The surface this minibinder covers on its target, a DUF6484 domain-containing protein from Betaproteobacteria, is a hydrophobic patch of strands and loops, bordered by polar and charged side chains. The binder has 63 residues and meets that surface with two helices.

Target sequence: MDHTDLQSVRTLLTDVAGGAKLTGEGVSIATFAGFNGDGQFLVILSDELEPVRALSTIGFTESEVGTKIVVAFEKGNVRSPIIIGRAHERAVSVAMPNFKVDGERVVLRAEREIELRCGDASIVLTRAGKILIRGNYVLTRSRGANKIKGAFVDIN

Starting binder: PSPEKQERYDERKDRFYQLVYNRAYDQAKAEGVPPEEFEAEVNRRVAKAMEAWKELMADWLAA

Predicted starting complex, target first:
């Protein structure tokens, strides 16, 4: 009998005590983070913000970025995640916008994002403070001044 | 890179940015980061994540 068995047990116990979700044993809940350019999947593990490359048994679309997924780890290696499924908390999700109307103004409020979309045209407001205006044709016109101000302006 | 490839890159970048901004925001809020430091701390965490993301994308963008 050698010391390999004792070291293996000590390693497993240390991993569980130090961070069960990062031990590489069993499955973990993670977040789908998109794709890199070679068709590889990206995930964010646990409470991390940095993406890690992953294998997947299932396919995804770009619109699924941010959804919860179930991952396992190849040979218990936390640097080798394999996406094995989607994780859903509810079968159907309903979101109700928070808005306020009075005789003088209308207020639309959402915690993370407001999107106005019609086909290829959209206006998106994000919690980060981005305002994204997209369309096949965008016209900005005013009888008075039309001011564009920022730290810098990129125009193609 | 081609205009189509640049557009796909920008779309993926924006989606990842929104994801990590929301996570960093929620984390900083849960940690009780003071109001005067909040925006700077969130932006710092997001910037670190975006640099890691850019490294994973670098070869594809260059091709």
């Amino acid at each position: 009998m050698d010391h390999t068995d004792l070291q293996s047990v000590r390693t497993l116990l240390t991993d569980v005590a130090g961070g069960a979700k990062l031990t590489g044993e069993g499955v973990s809940i993670a977040t789908f983070a998109g794709f890199n350019g070679d068709g590889q999947f990206l995930v964010i593990l646990s409470d991390e913000l940095e993406p890690v490359r992953a294998l997947s048994t299932i396919g995804f679309t770009e619109s699924e970025v941010g959804t919860k997924i179930v991952v396992a780890f190849e040979k218990g290696n936390v640097r080798s995640p394999i996406i094995i499924g989607r994780a859903h908390e509810r079968a159907v999700s309903v979101a109700m916008p928070n808005f306020k109307v009075d005789g003088e103004r209308v207020v639309l409020r959402a915690e993370r994002e407001i999107e106005l979309r019609c086909g290829d045209a959209s206006i998106v407001l994000t919690r980060a403070g981005k305002i994204l205006i997209r369309g096949n044709y965008v016209l900005t016109r005013s009888r008075g001044a039309n001011k564009i101000k920022g730290a810098f302006v990129d125009i193609n | 890179p081609s205009p189509e490839k640049q557009e796909r890159y920008d779309e993926r970048k924006d989606r990842f940015y929104q994801l990590v901004y929301n996570r960093a925001y929620d984390q900083a809020k849960a940690e009780g980061v003071p109001p005067e430091e909040f925006e700077a701390e969130v932006n710092r965490r997001v910037a670190k994540a975006m640099e890691a993301w850019k490294e994973l994308m670098a070869d594809w963008l260059a091709a």

At the start, helix 1 of the binder lays Phe16, Leu19 and Arg23 across a patch that includes the target's Ala33, Ile44, Leu49 and Val65. It also reaches a basic area formed by target Arg112, Arg127 and Lys130. Helix 2 covers the target loops around Gly37 and Pro51.

All structures and effects described here come from computational predictions assessed at the interface, not from measurements. Each trial mutates the best design so far, called the working design, and is compared with it.

## Trial 1: Positions 8, 16 and 57

Arg8Glu and Phe16Trp in helix 1, with Met57Glu in helix 2, reduce predicted binding. In the working design, Phe16 rests on target Ala33, Ile44 and Pro51, Met57 touches target Asn36, and Arg8 has no lasting contact. The variant cannot be placed reliably on the target, so its contacts cannot show which mutation is responsible.

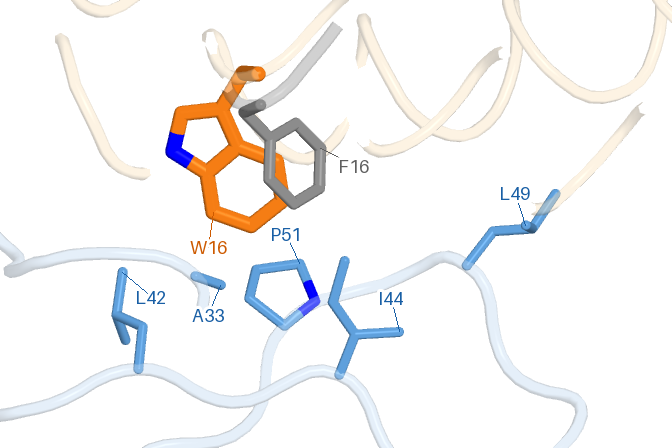
Phe16Trp beside target Ala33, Leu42, Ile44, Leu49 and Pro51, with the old side chain in gray, the new one in orange and target residues in blue. In every panel, a dashed line is a polar contact in that particular model; the text goes by what most predictions agree on, which may be fewer bonds.

## Trial 2: Positions 16, 20 and 49

With Phe16Leu, Val20Ile and Ala49Met, the modelled interaction gets weaker. Binder Val20 originally grazes target Ile44 and Leu49, and binder Ala49 sits against that same leucine. Removing a ring while enlarging these two side chains may spoil the fit, although the new binding position is uncertain.

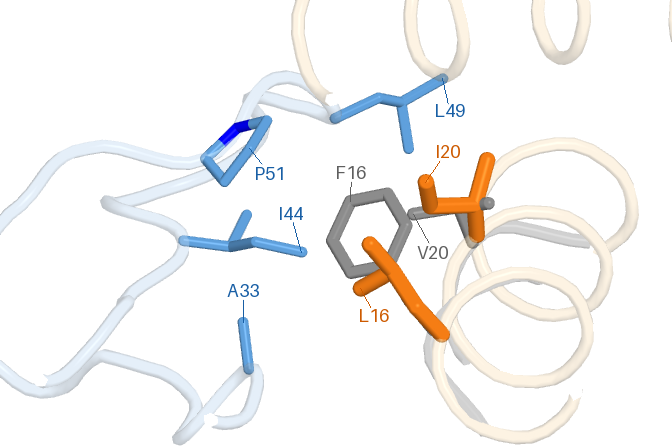
Phe16Leu and Val20Ile, overlaid on the earlier design's pose, near target Ala33, Ile44, Leu49 and Pro51.

## Trial 3: Position 15

Arg15Gln alone is predicted to be deleterious. This helix 1 arginine lies against target Glu62 and Val65 and hydrogen-bonds to the Glu62 backbone. Glutamine is shorter and uncharged, so it plausibly suits this acidic edge less well, but there is no dependable model of the new complex to confirm that.

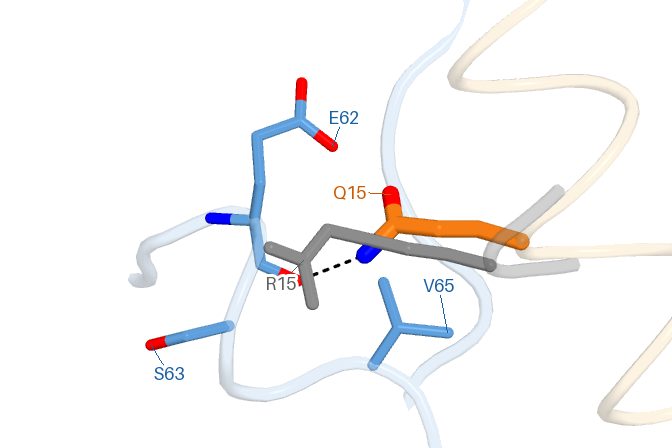
Arg15Gln with target Glu62, Ser63 and Val65.

## Trial 4: Positions 15, 19 and 56

Together, Arg15Glu, Leu19Val and Leu56Ile are predicted to destabilize the complex. Binder Leu19 spans target Thr31, Ala33, Ile44, Val65 and Gly66, while binder Leu56 covers target Leu42, Pro51 and Arg53. The variant's placement is unresolved. Repulsion from target Glu62 could contribute, as could poorer packing by the two beta-branched replacements.

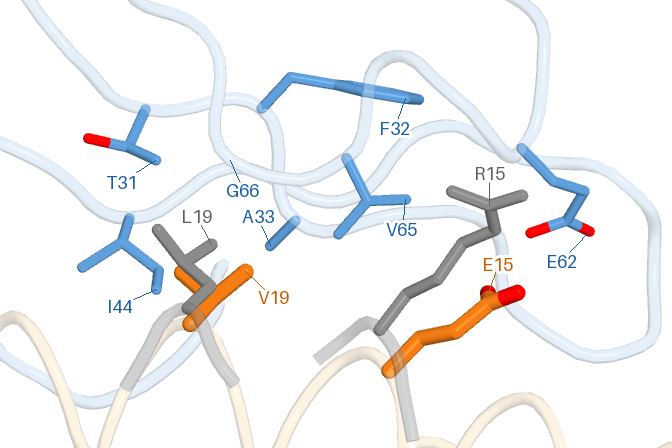
Leu19Val and Arg15Glu with target residues including Ala33, Ile44, Glu62 and Val65.

## Trial 5: Positions 16 and 50

Pairing Phe16Trp with Met50Ile reduces predicted binding. Met50, in binder helix 2, has no persistent target contact, whereas Phe16 sits on the hydrophobic patch. That makes the larger ring the more obvious suspect, but the pair yields no trustworthy bound structure to inspect.

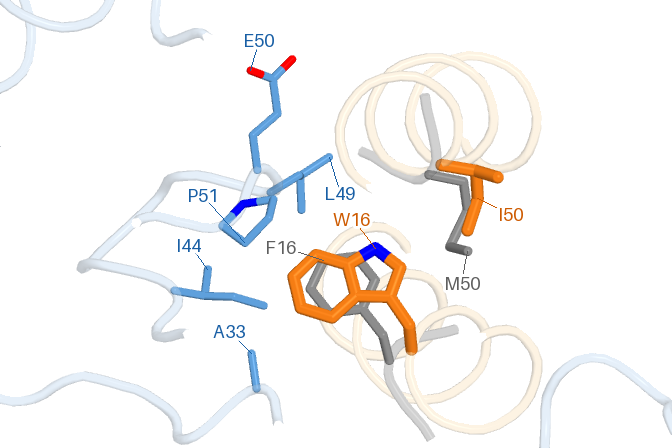
Phe16Trp and Met50Ile with target Ala33, Ile44, Leu49, Glu50 and Pro51.

## Trial 6: Position 16

Phe16Trp by itself also weakens the modelled interaction. The phenylalanine's packing against target Ala33, Ile44 and Pro51 gives way to an ill-defined arrangement. In the starting sequence, the bulkier indole ring seems difficult to accommodate.

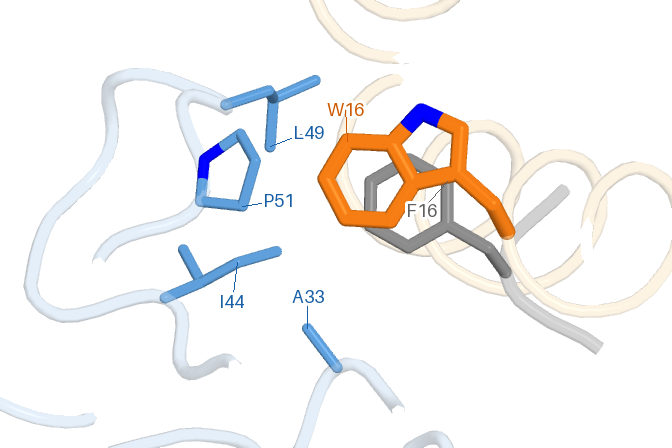
Phe16Trp with target Ala33, Ile44, Leu49 and Pro51.

## Trial 7: Positions 19, 22 and 52

The combination of Leu19Ile, Asn22Gln and Ala52Gln is predicted to be deleterious. Beforehand, binder Asn22 touches target Arg112 and hydrogen-bonds to Arg127, and binder Ala52 meets target Glu50. Lengthening both while reshaping Leu19 could disturb several contacts, but the model is too uncertain to say which.

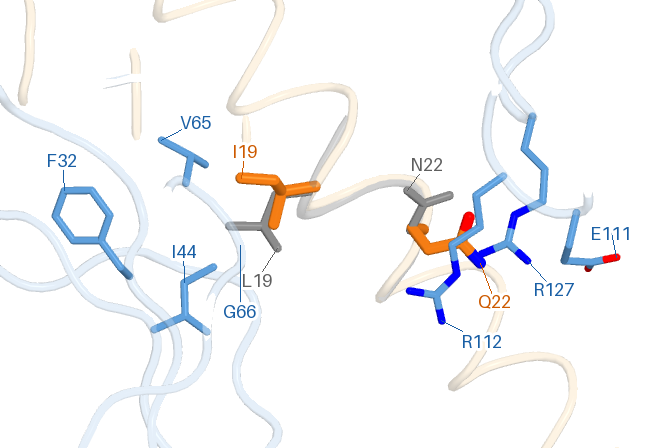
Leu19Ile and Asn22Gln, overlaid on the earlier design's pose, with target residues including Ile44, Val65, Arg112 and Arg127.

## Trial 8: Positions 27 and 53

After Gln27Leu and Trp53Tyr, predicted binding is reduced, and no clear binding mode emerges. Leucine cannot supply the side-chain hydrogen bond that Gln27 makes to the backbone of target Asp47. Tyrosine also offers less ring surface than tryptophan to target Pro51. Either loss might matter.

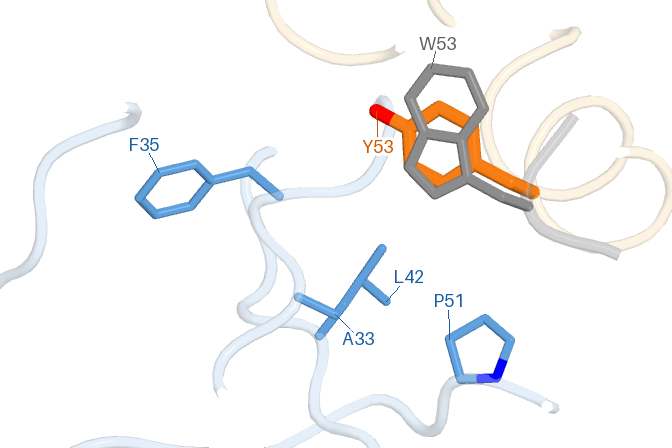
Trp53Tyr with target Ala33, Phe35, Leu42 and Pro51.

## Trial 9: Positions 19, 23 and 27

Leu19Ile, Arg23Ala and Gln27Arg are predicted to destabilize the complex. Binder Arg23 lies across target Ile44 and Leu49, hydrogen-bonding to Thr31 and the backbones of Ser46 and Glu48. Alanine would leave much of that surface uncovered. With two other mutations and no reliable placement, this explanation is tentative.

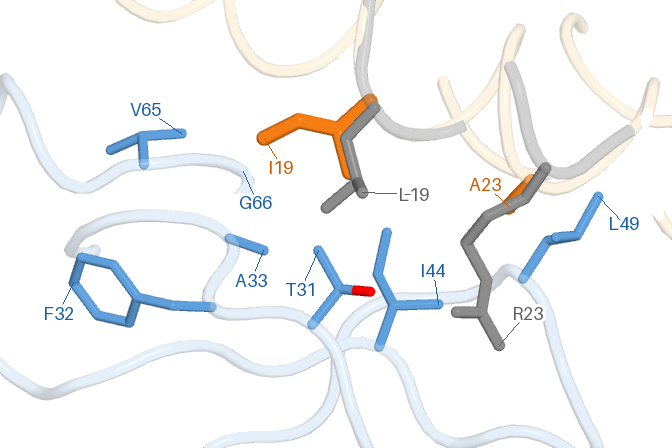
Leu19Ile and Arg23Ala with target residues including Thr31, Ile44, Leu49 and Val65.

## Trial 10: Positions 16, 20 and 24

Phe16Tyr, Val20Asp and Ala24Asn make the modelled interaction weaker. All three add polarity to the face of helix 1 that meets the hydrophobic patch, where Val20 and Ala24 lightly brush target Leu49. Burying polar groups without partners is costly and is a plausible cause, though the variant's contacts remain unknown.

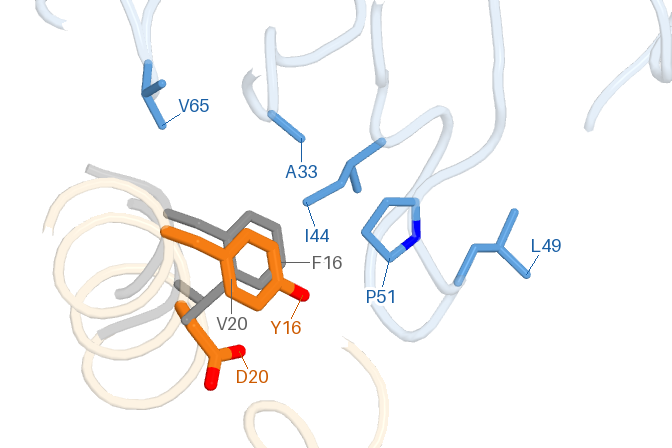
Phe16Tyr and Val20Asp with target Ala33, Ile44, Leu49, Pro51 and Val65.

## Trial 11: Position 57

On its own, Met57Glu is predicted to be roughly neutral. The glutamate keeps methionine's contact with target Asn36 and adds a hydrogen bond to the Gly37 backbone. Meanwhile, binder Arg12 gives up its salt bridge with target Glu62 and settles against target Phe35 and Asn36. The gains and losses may cancel. The starting sequence remains the working design.

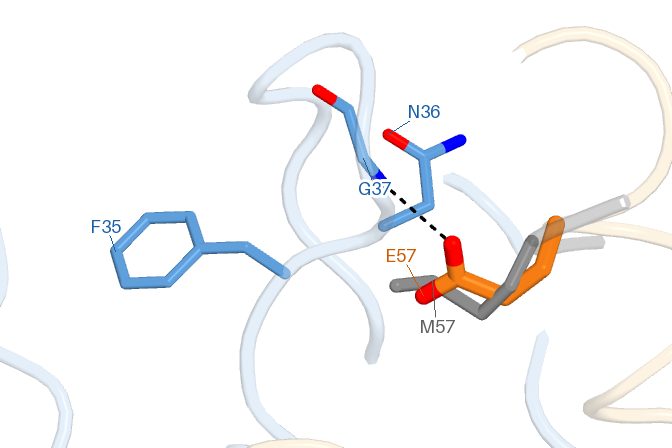
Met57Glu with target Phe35, Asn36 and Gly37.

## Trial 12: Positions 23, 38 and 57

With Arg23Met, Phe38Leu and Met57Glu, the modelled interaction gets much stronger. Met23 loses arginine's hydrogen bonds but lies against target Thr31, Ile44 and Leu49. A flexible, nonpolar chain may cover this surface without the cost of partly burying a charge. Position 38, in helix 2, has no stable target contact before or after, and Glu57 again bonds to the backbone of target Gly37.

Elsewhere, binder Arg15 takes over from Arg12 in the salt bridge with target Glu62, and binder Gln18 gains a hydrogen bond to target Thr126. Met23 offers an appealing explanation, but its effect is not isolated. All three mutations enter the working design.

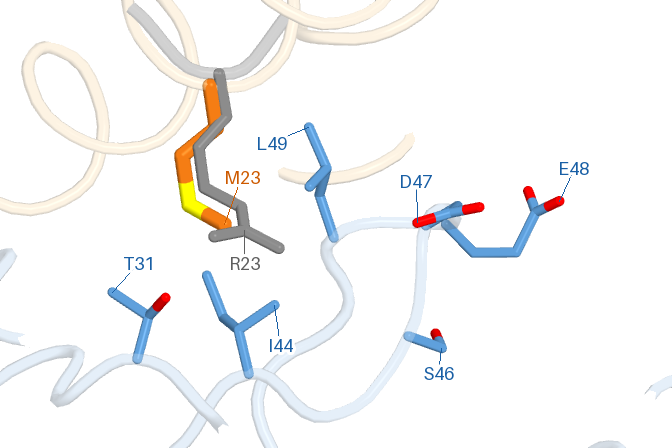
Arg23Met with target Thr31, Ile44, Ser46, Asp47, Glu48 and Leu49.

## Trial 13: Positions 16 and 59

Adding Phe16Trp and Asp59Pro improves predicted binding. Trp16 retains the contacts with target Ala33, Ile44 and Pro51 and extends to Leu49. In helix 2, neither Asp59 nor Pro59 steadily engages the target, but Leu56 gains packing against target Leu42 and Arg53, contacts also seen at the start. Binder Gln18 and Gln27 lose their hydrogen bonds to target Thr126 and Asp47.

The same tryptophan is predicted to be deleterious in trial 6, so context appears to matter. Met23 might make room for the ring, or proline might adjust the end of helix 2, but neither idea is tested separately. Both mutations are carried forward.

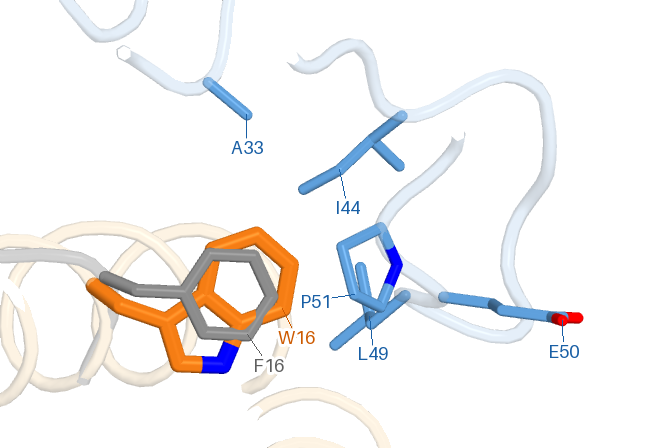
Phe16Trp with target Ala33, Ile44, Leu49, Glu50 and Pro51.

## Trial 14: Positions 15, 27 and 53

Arg15Gln, Gln27Leu and Trp53Tyr are together predicted to be deleterious. Gln15 loses the salt bridge to target Glu62, and Tyr53 only skims target Pro51, where tryptophan makes firm contact. Leu27 still touches target Asp47. New contacts from binder Asp14 and Gln18 in the region of target Thr126 and Lys130 apparently fail to compensate, and the working design stays as it is.

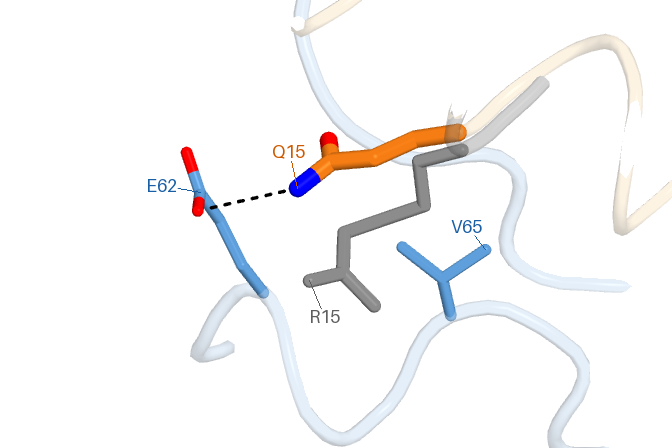
Arg15Gln with target Glu62 and Val65.

## Trial 15: Positions 15 and 27

Arg15Gln and Gln27Leu, this time with Trp53 retained, still reduce predicted binding. Gln15 touches target Val65 and hydrogen-bonds to the Glu62 backbone, while Leu27 stays against target Asp47. The missing salt bridge is a likely cause, in keeping with trial 3, although Leu27 may contribute. Neither mutation is kept.

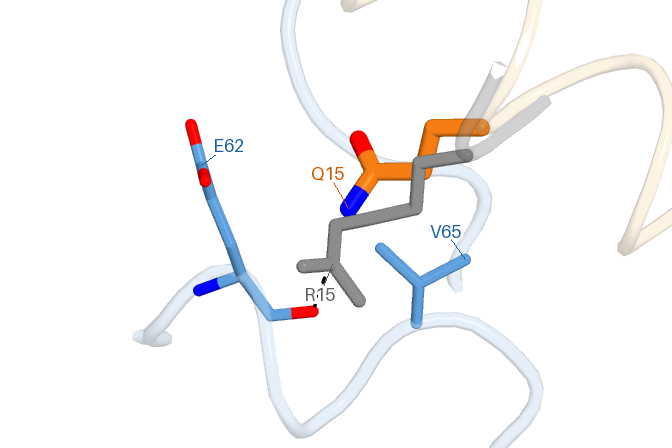
Arg15Gln beside target Glu62 and Val65.

## Trial 16: Positions 15 and 19

Arg15Ser with Leu19Met is predicted to destabilize the complex greatly. Serine hardly reaches target Glu62 and Val65, losing both the charge pairing and the packing. Met19 keeps leucine's contacts with target Ala33, Ile44 and Val65 and adds Gly66. The contacts point toward position 15, but a poor methionine fit cannot be excluded. The working design is unchanged.

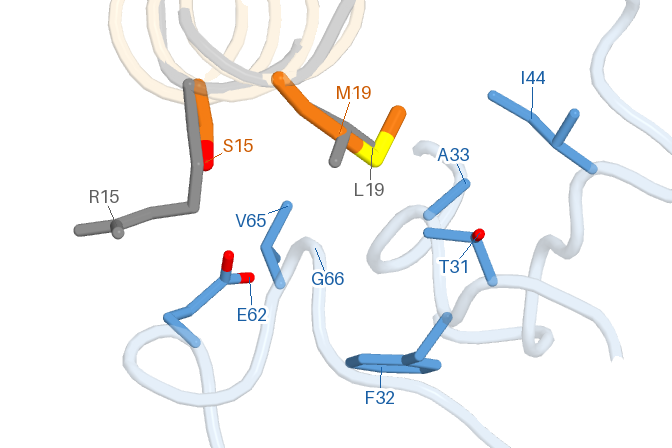
Leu19Met and Arg15Ser with target residues including Ala33, Ile44, Glu62, Val65 and Gly66.

## Trial 17: Position 25

Tyr25Leu is predicted to be beneficial. The tyrosine in helix 1 leans on target Arg127, whereas leucine has no consistent target contact, so the contacts do not explain the gain. Leucine's greater tendency to form helices is one possibility. The mutation is kept.

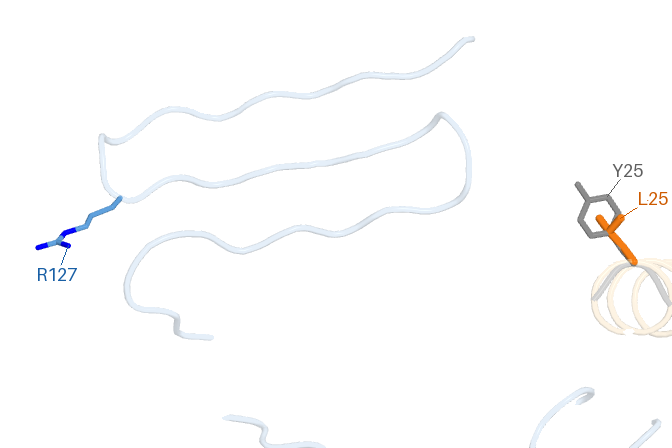
Tyr25Leu with target Arg127.

## The resulting design

The design from trial 17 is the best overall, with predicted binding greatly improved over the start. It carries Phe16Trp, Arg23Met, Tyr25Leu, Phe38Leu, Met57Glu and Asp59Pro, and its interface is modelled with confidence.

Final binder: PSPEKQERYDERKDRWYQLVYNMALDQAKAEGVPPEELEAEVNRRVAKAMEAWKELEAPWLAA

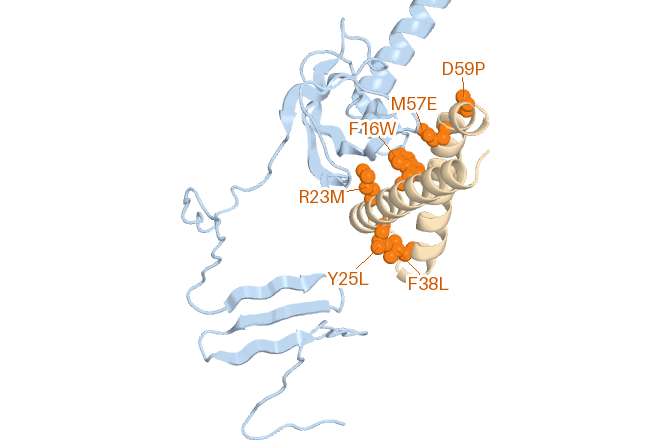
The whole final complex, with the target in pale blue, the binder in pale orange and side chains that differ from the start as orange spheres.

## What this target wants from a binder

The predictions favor a nonpolar face on helix 1. Binder Trp16, Leu19, Val20 and Met23 together cover target Thr31, Ala33, Ile44, Leu49, Pro51 and Val65. Position 16 appears to suit a hydrophobic aromatic ring, though tryptophan is favored only alongside other mutations. Position 23 appears to suit a long chain that can lie across the patch. At the acidic edge, the clearest preference is for binder Arg15, which has the reach and charge to pair with target Glu62.

On helix 2, the favored design places Ala49 against target Leu49, and Trp53 and Leu56 around target Pro51. Binder Glu57 and Trp60 hydrogen-bond to the backbone of target Gly37. The initial contacts with target Arg112, Arg127 and Lys130 are absent from the final interface and seem dispensable.

The predictions argue against replacing binder Arg15 with a shorter neutral or acidic residue. More tentatively, because these mutations come in groups, they also disfavor replacing Leu19 or Gln27, shrinking Trp53, cutting position 23 back to alanine, or putting polar side chains on the hydrophobic patch.